Interviewer: The starting design is a nanobody against a FeoA domain-containing protein from Arsenicicoccus.

The target sequence is MPSLEDRVPLGSAPLRAPARVVEVVAAAAPRRRLAELGLRPGAVVQARSRTSGGGRVVAVDGSRIALDRATVSGLIVELADAELADVELTDVEGSAR

The nanobody starts as QVKLEESGGGLVQAGRSLRLSCAASEHLSSFIWMGWFRQAPGKERESVAVIMVSSGKTSYADSVKGRFTISRDNAKKTLYLQMNSLKPEDTAVYYCAAISYSDPLEESWGQGTQVTVSS

Here is the predicted structure of the unmutated complex.
């Protein structure tokens, strides 16, 4: 199953690599709070660094927030496709780089 | 614990190629992903190329796409980075990293190998 093999919890995602949220596994209230922080399916995020206890500092929407181990275990991501072909088809705002 | 050891770095002229190797102490199927990262002086470490071990799906940084290729040899427990058409801006310490199913919250890192691209 290619889609299942390409998904990992954010707590297991490579640091400093873009990833796209595909599922948020949490109870309704925590899930709503995460969505208010920008952590919803479709969001592009990066795990920037580890915190003690297995959490991560996560970059999303230009902000950095610390999430604990339980939260990052429930944020299911896939590696964001940073291939130039996909970026070139959907954007050119970064083309000057 | 998992041990990763990079090799293959060196000084090379722009336009030339290098192949980096990363020998792992475990069979590669024990990893969720493996990848190459690099850090130039004064910059943050960045992802260069990552492979999802089970599916073989790869992801590359925009700056290396089309020039670098990640691959592996399961029998040798080795991950590779073929770096073609090297540019001075590729100069960095290159690190191999992986995360295993047995310790999925903490990456293992190699000690790094220096790549210097002269113009």
């Amino acid at each position: 199953m290619p889609s299942l093999e390409d998904r990992v919890p954010l707590g297991s995602a490579p640091l400093r690599a873009p990833a796209r949220v595909v599922e948020v596994v949490a109870a309704a209230a925590p899930r709503r709070r995460l969505a208010e922080l920008g952590l919803r399916p479709g969001a592009v995020v990066q795990a920037r660094s580890r915190t003690s206890g297995g959490g991560r500092v996560v970059a999303v929407d230009g902000s950095r927030i610390a999430l604990d181990r339980a939260t990052v275990s429930g944020l299911i991501v896939e590696l964001a496709d940073a291939e130039l072909a996909d970026v070139e088809l959907t954007d050119v705002e970064g083309s000057a780089r | 614990q998992v041990k990763l050891e990079e090799s293959g770095g060196g000084l090379v002229q722009a336009g030339r190629s290098l192949r980096l190797s990363c020998a792992a102490s475990e069979h590669l199927s024990s990893f969720i992903w493996m990848g190459w990262f690099r850090q130039a002086p004064g910059k943050e470490r960045e992802s260069v190329a990552v492979i999802m071990v089970s599916s073989g799906k790869t992801s590359y940084a925009d700056s290396v796409k089309g020039r670098f290729t990640i691959s592996r040899d399961n029998a040798k427990k080795t991950l590779y980075l073929q770096m073609n058409s090297l540019k001075p801006e590729d100069t960095a310490v290159y690190y191999c990293a992986a995360i295993s199913y047995s310790d999925p919250l903490e990456e293992s890192w190699g000690q790094g190998t220096q790549v210097t691209v002269s113009s």

How does it sit?

Designer: Every structure and change in binding here is computed, not measured. Numbering is sequential along each chain, with no antibody scheme. The binder's W33 and V50 rest on target P14, while CDR2 also reaches target E5, D6 and L79. CDR3 lies along target G11 and S12. Binder E44 and E107 form salt bridges with target R16 and R50, respectively.

Interviewer: Could S59N + I99L + P104T cost the binder some grip?

Designer: No, the predicted grip stays about the same, so the parent sequence stands. In CDR2, N59 keeps serine's contact with target L79 and adds hydrogen bonds to A80's backbone and D81. Both CDR3 positions still meet target S12. The contacts don't explain why the extra bonds bring no net gain.

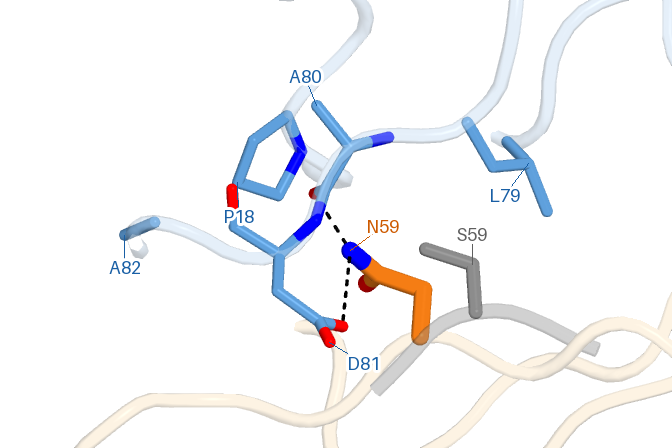
S59N near target L79, A80 and D81, with the old side chain gray, the new one orange and target residues blue. Here and below, any dashes link polar atoms that lie close in one sampled model; only those that persist from model to model count as bonds in the text.

Interviewer: Does binding get worse or better with S59P + P104L?

Designer: Worse, the predictions say. P59 still touches target L79, and L104 keeps the backbone bond to target S12. No lost contact explains it, though moving prolines may change the backbone shapes the binder prefers.

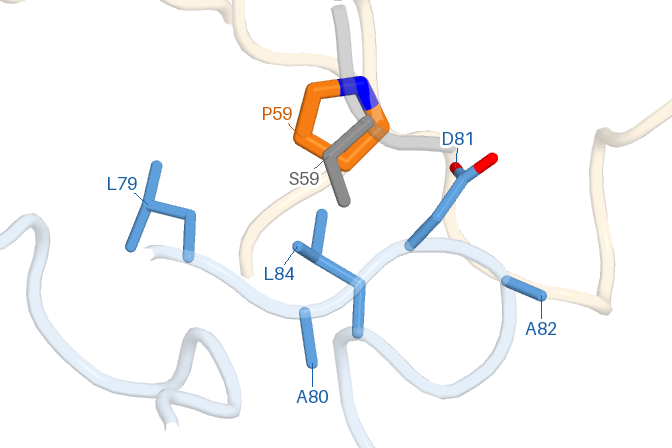
S59P near target L79, A80 and D81.

Interviewer: Does the V50T + S55D + L105Y variant hold on as well?

Designer: No, it is predicted to hold far less well, with no reliable placement. Threonine brings polarity to valine's greasy contact with target P14 and L79, aspartate replaces a serine bonded to acidic target D6, and tyrosine adds bulk by target G11 and R69. Any could be responsible.

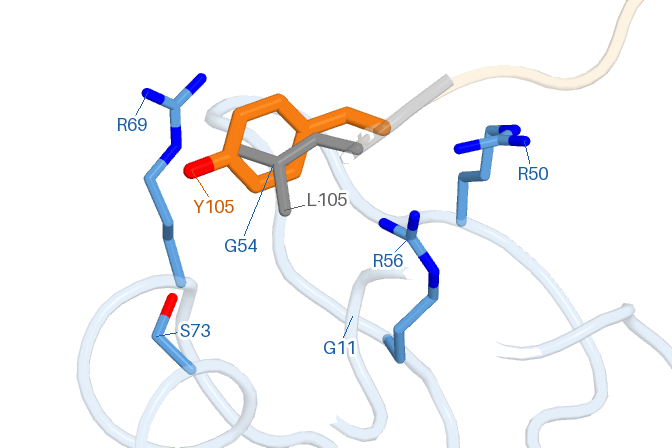
L105Y near target G11, R56 and R69.

Interviewer: Could V50I + T58V loosen the grip?

Designer: No, the modelled grip tightens, and this becomes the parent sequence. I50 touches target P14 and L79, as valine did. T58 had no steady contact, but in a shifted pose V58 pairs backbones with target E83 and rests against A85. Valine favors an extended backbone, which may help, though the mutations came together.

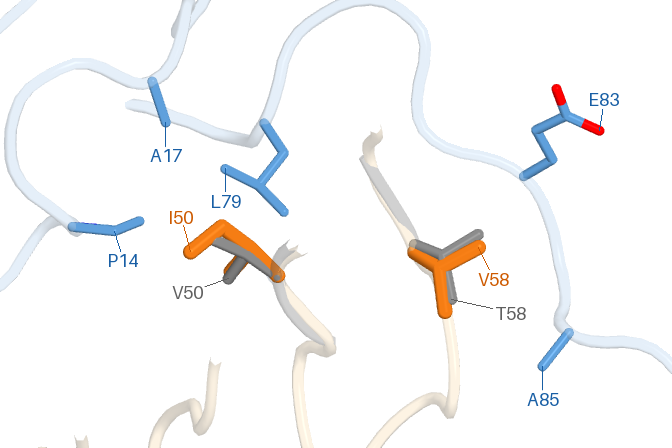
V50I + T58V near target P14, L79, E83 and A85, with the old binder laid onto the new pose.

Interviewer: Is binding worse or better with W33L + M52I + Y101E?

Designer: Much worse, most likely, and the predicted pose is uncertain. Leucine lacks the broad ring and hydrogen-bond donor that W33 offered target S12, A13 and P14. Isoleucine replaces a flexible methionine against target L79, while Y101 had no steady contact. I suspect the tryptophan, but nothing isolates it.

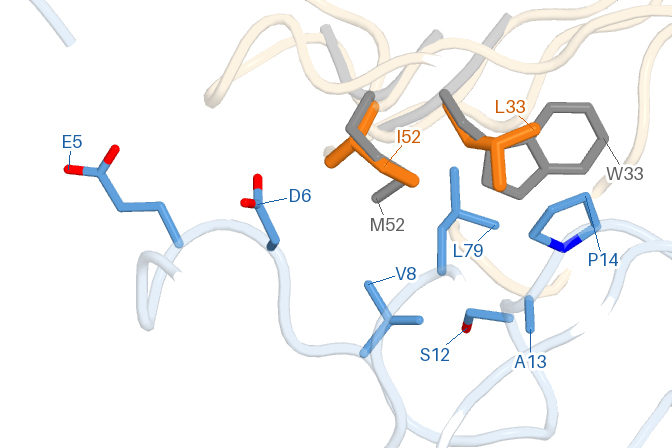
W33L + M52I near target S12, P14 and L79, with the variant laid onto the earlier pose.

Interviewer: Does I50V + S59N + E106L hold on as well as its parent?

Designer: Yes, and better in the predictions, so it is carried forward. The restored V50 still meets target P14 and L79. N59 adds contact with target P18 and bonds to the backbones of A80 and D81. In CDR3, L106 leans on target R50, replacing glutamate's salt bridge. Asparagine's amide suits exposed backbone, though its earlier appearance brought no net gain, so context may matter.

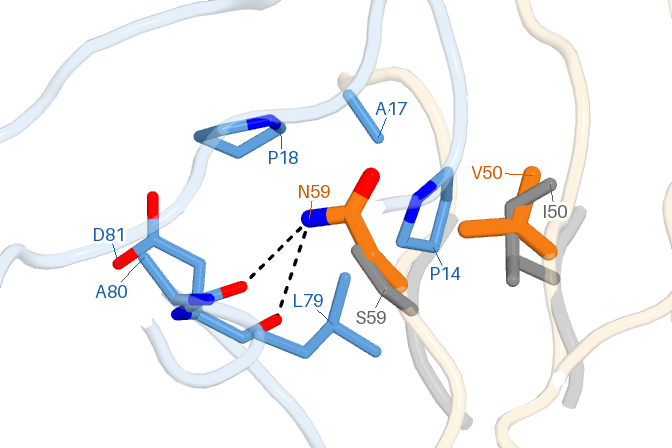
S59N + I50V near target P14, P18, L79, A80 and D81.

Interviewer: Could S55R + K57R weaken the hold?

Designer: No, the computed hold strengthens, giving a new parent sequence. S55 only hydrogen-bonded to target D6. R55 forms a salt bridge and a backbone bond with it, touches E5 and bonds to S3's backbone. R57 trades lysine's bridge to target D6 for one to E5, bonds to A82's backbone and lies along E83 and L84. Long, positive side chains plausibly suit this acidic patch.

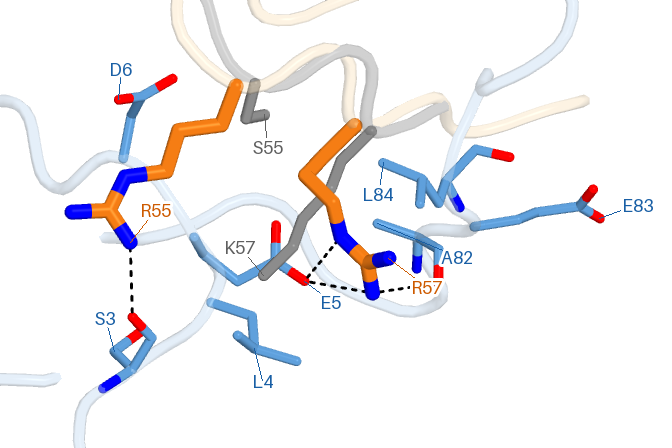
K57R + S55R near target S3, E5, D6, A82, E83 and L84.

Interviewer: Which way does binding go with N59S + L105I?

Designer: It most likely gets much worse. S59 keeps only target L79, losing the bonds to A80 and D81. I105 retains the backbone bond to target R56 but trades G11 and R69 for G54. Binder R55 also loses its bonds to target S3 and D6, so the damage seems to spread.

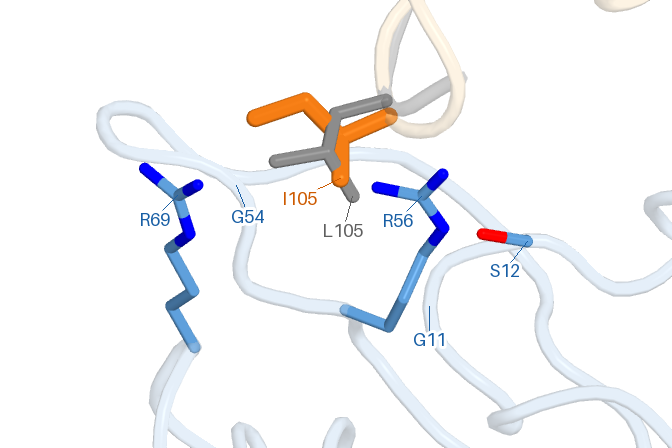
L105I near target G11, G54, R56 and R69.

Interviewer: Does R55S + V58T still hold on as well?

Designer: No, the predicted hold is far weaker. S55 keeps just a hydrogen bond to target D6. T58 loses target E83 and A85 and only grazes L79. Binder W33, F37 and M52 shed contacts too, suggesting these CDR2 positions help seat the wider interface.

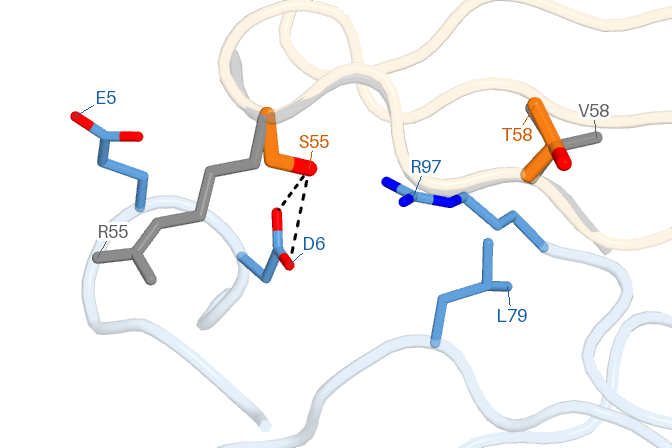
R55S + V58T near target E5, D6 and L79, with the old binder laid onto the new pose.

Interviewer: Could V50F + R55Y cost some grip?

Designer: Yes, a great deal in the predictions, which find no trustworthy pose. Phenylalanine may be too large against target P14 and L79, where valine and isoleucine fit. Tyrosine cannot replace arginine's charge pairing with target D6.

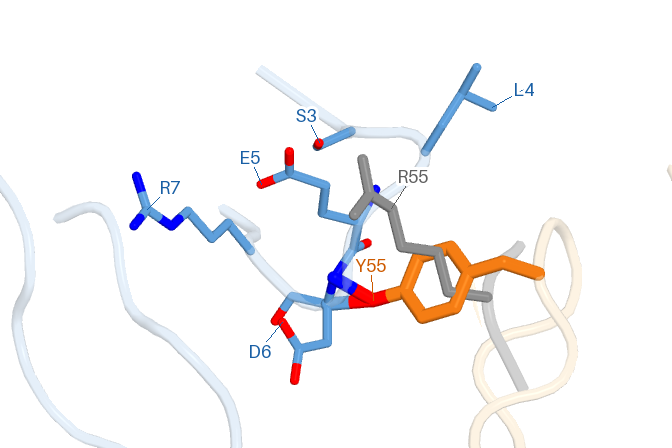
R55Y near target S3, E5 and D6.

Interviewer: Is S54Q + P104N + E107Q worse or better for binding?

Designer: Far worse, most likely, with no dependable modelled pose. S54 only brushed target D6, and P104 bonded to target S12 through its backbone. E107 touched target L15 and formed a salt bridge with R50, which neutral glutamine cannot make. That is a plausible cause, but unproven.

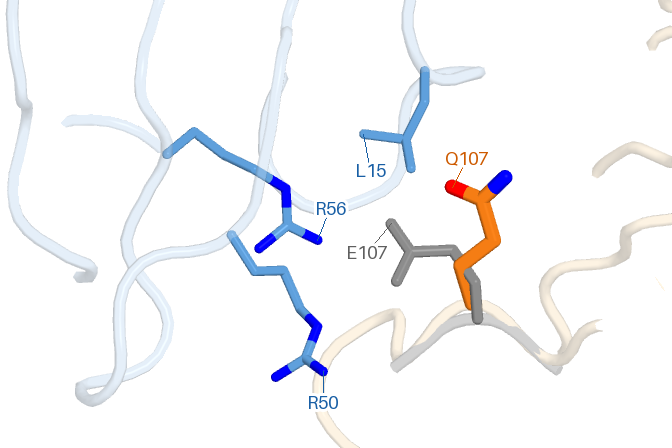
E107Q near target L15, R50 and R56, with the variant laid onto the earlier pose.

Interviewer: Does P104E + L105F hold on as well as before?

Designer: Yes, about as well by prediction, and the parent sequence stays. Both backbone bonds, to target S12 and R56, survive, as they need no particular side chain. F105 keeps target R69 but loses G11. Elsewhere, binder R72 loses its salt bridge to target E88, with little apparent cost.

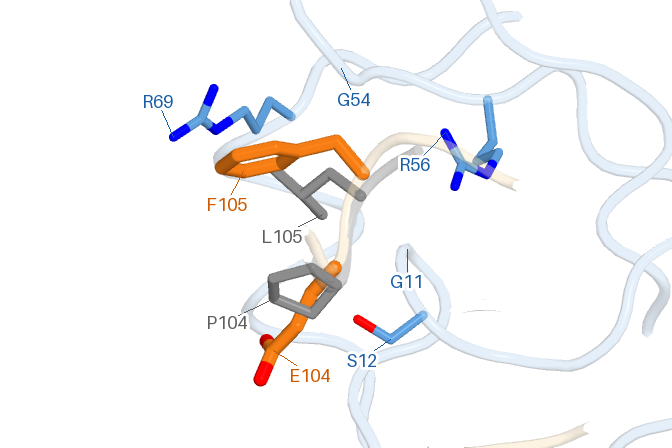
L105F + P104E near target G11, S12, R56 and R69.

Interviewer: Could S54H + N59R weaken the grip?

Designer: Yes, the predicted grip loosens sharply. H54 merely skims target S3. R59 touches target P18 but loses L79 and the bonds to A80 and D81, while binder W33, F37 and S47 also lose contacts. Arginine may be too long for asparagine's place.

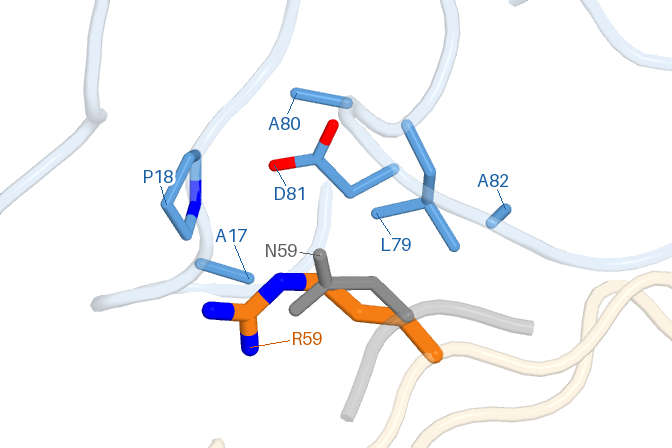
N59R near target P18, L79, A80 and D81.

Interviewer: Does binding get worse or better with S54R + R55S?

Designer: Worse, most likely. R54 only brushes target E5, and S55 retains just a hydrogen bond to D6. Binder R57 switches its salt bridge from target E5 to D6. An arginine one position earlier apparently cannot stand in for R55.

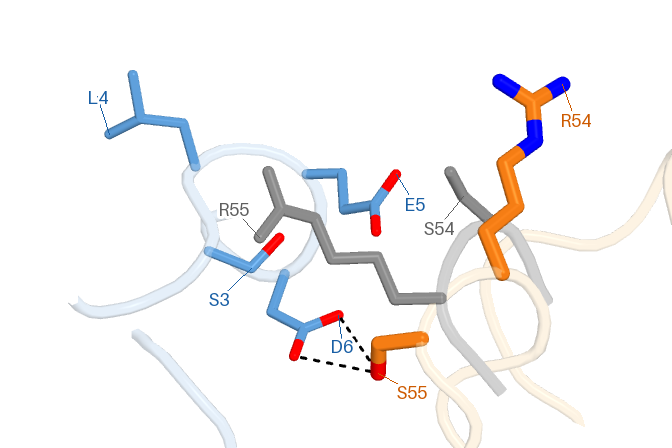
R55S + S54R near target S3, E5 and D6.

Interviewer: Does R55W + N59Q + L106M hold on as well?

Designer: No, the modelled hold is much weaker. W55 touches target E5 and D6 and bonds to E5, but has no charge for a salt bridge. The longer Q59 bonds to the backbones of target P18 and A80, losing D81. M106 scarcely reaches target R50. The blame can't be divided among them.

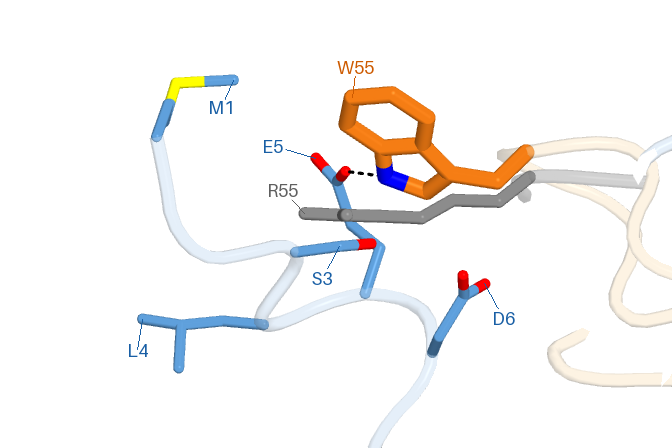
R55W near target S3, E5 and D6.

Interviewer: Could S54V + R55Q cost the binder grip?

Designer: Yes, the predicted grip loosens. V54 makes no steady contact. Q55 lies against target L4, E5 and D6 and bonds to E5's backbone, but arginine's salt bridge is gone. Length and hydrogen bonding seem insufficient without the charge.

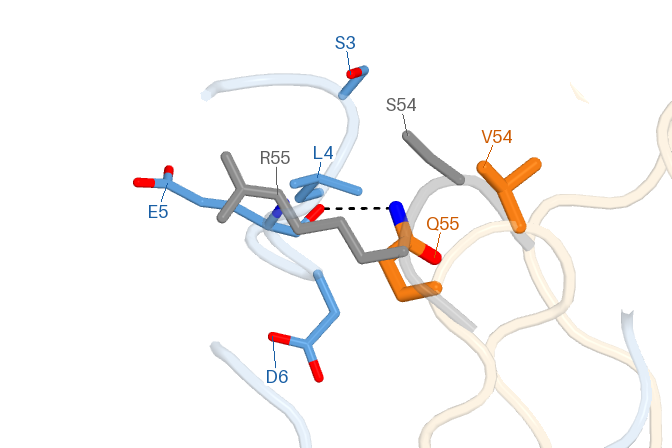
R55Q + S54V near target L4, E5 and D6.

Interviewer: Which way does R57N + V58F + I99R take binding?

Designer: Most likely far down, with no reliable predicted placement. Asparagine lacks R57's reach and charge for target E5. Phenylalanine might crowd the backbone pairing with target E83, and arginine adds bulk where I99 only grazed target G11 and S12.

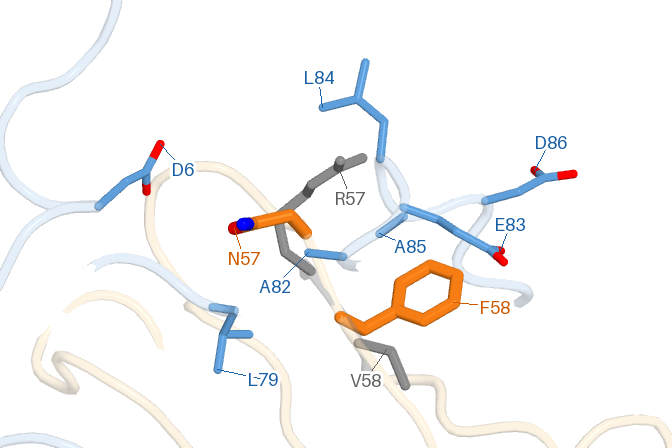
R57N + V58F near target A82, E83, L84 and A85.

Interviewer: Does S54E + R55S + R57S hold on as well as its parent?

Designer: No, it is expected to hold far less well. Both serines hydrogen-bond to target D6, but the arginines' salt bridges vanish, along with R57's contacts with target A82 through L84. E54 puts a negative charge close to target E5, probably adding repulsion.

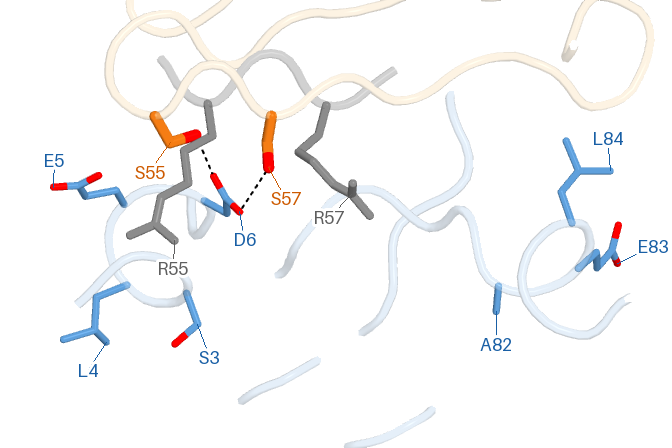
R57S + R55S near target E5, D6, A82, E83 and L84.

Interviewer: Which design comes out best overall?

Designer: The one carrying S55R + K57R + T58V + S59N + E106L. It is predicted to bind far better than the start, with a confidently modelled interface.

Its sequence is QVKLEESGGGLVQAGRSLRLSCAASEHLSSFIWMGWFRQAPGKERESVAVIMVSRGRVNYADSVKGRFTISRDNAKKTLYLQMNSLKPEDTAVYYCAAISYSDPLLESWGQGTQVTVSS

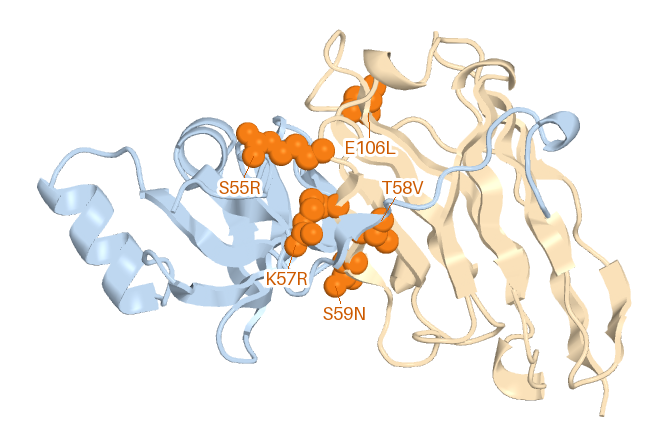
The whole final complex, with the target pale blue, the binder pale orange and side chains that differ from the start as orange spheres.

Interviewer: What does this target want from a binder?

Designer: The mutations came in groups, so individual roles are inferred. The predictions favor arginines at binder positions 55 and 57 facing target E5 and D6, valine at 58 pairing backbones with target E83, and asparagine at 59 bonding to the backbones of target A80 and D81. Around target P14 and L79, they favor keeping the binder's W33 and M52, with valine or isoleucine at 50. In CDR3, they favor L106 and E107 against target R50 and leucine or phenylalanine at 105, while 104 can vary and keep its backbone bond.

They argue against acidic residues near target E5 and D6, removing either CDR2 arginine, polar or aromatic replacements at binder 50, and longer side chains at 59.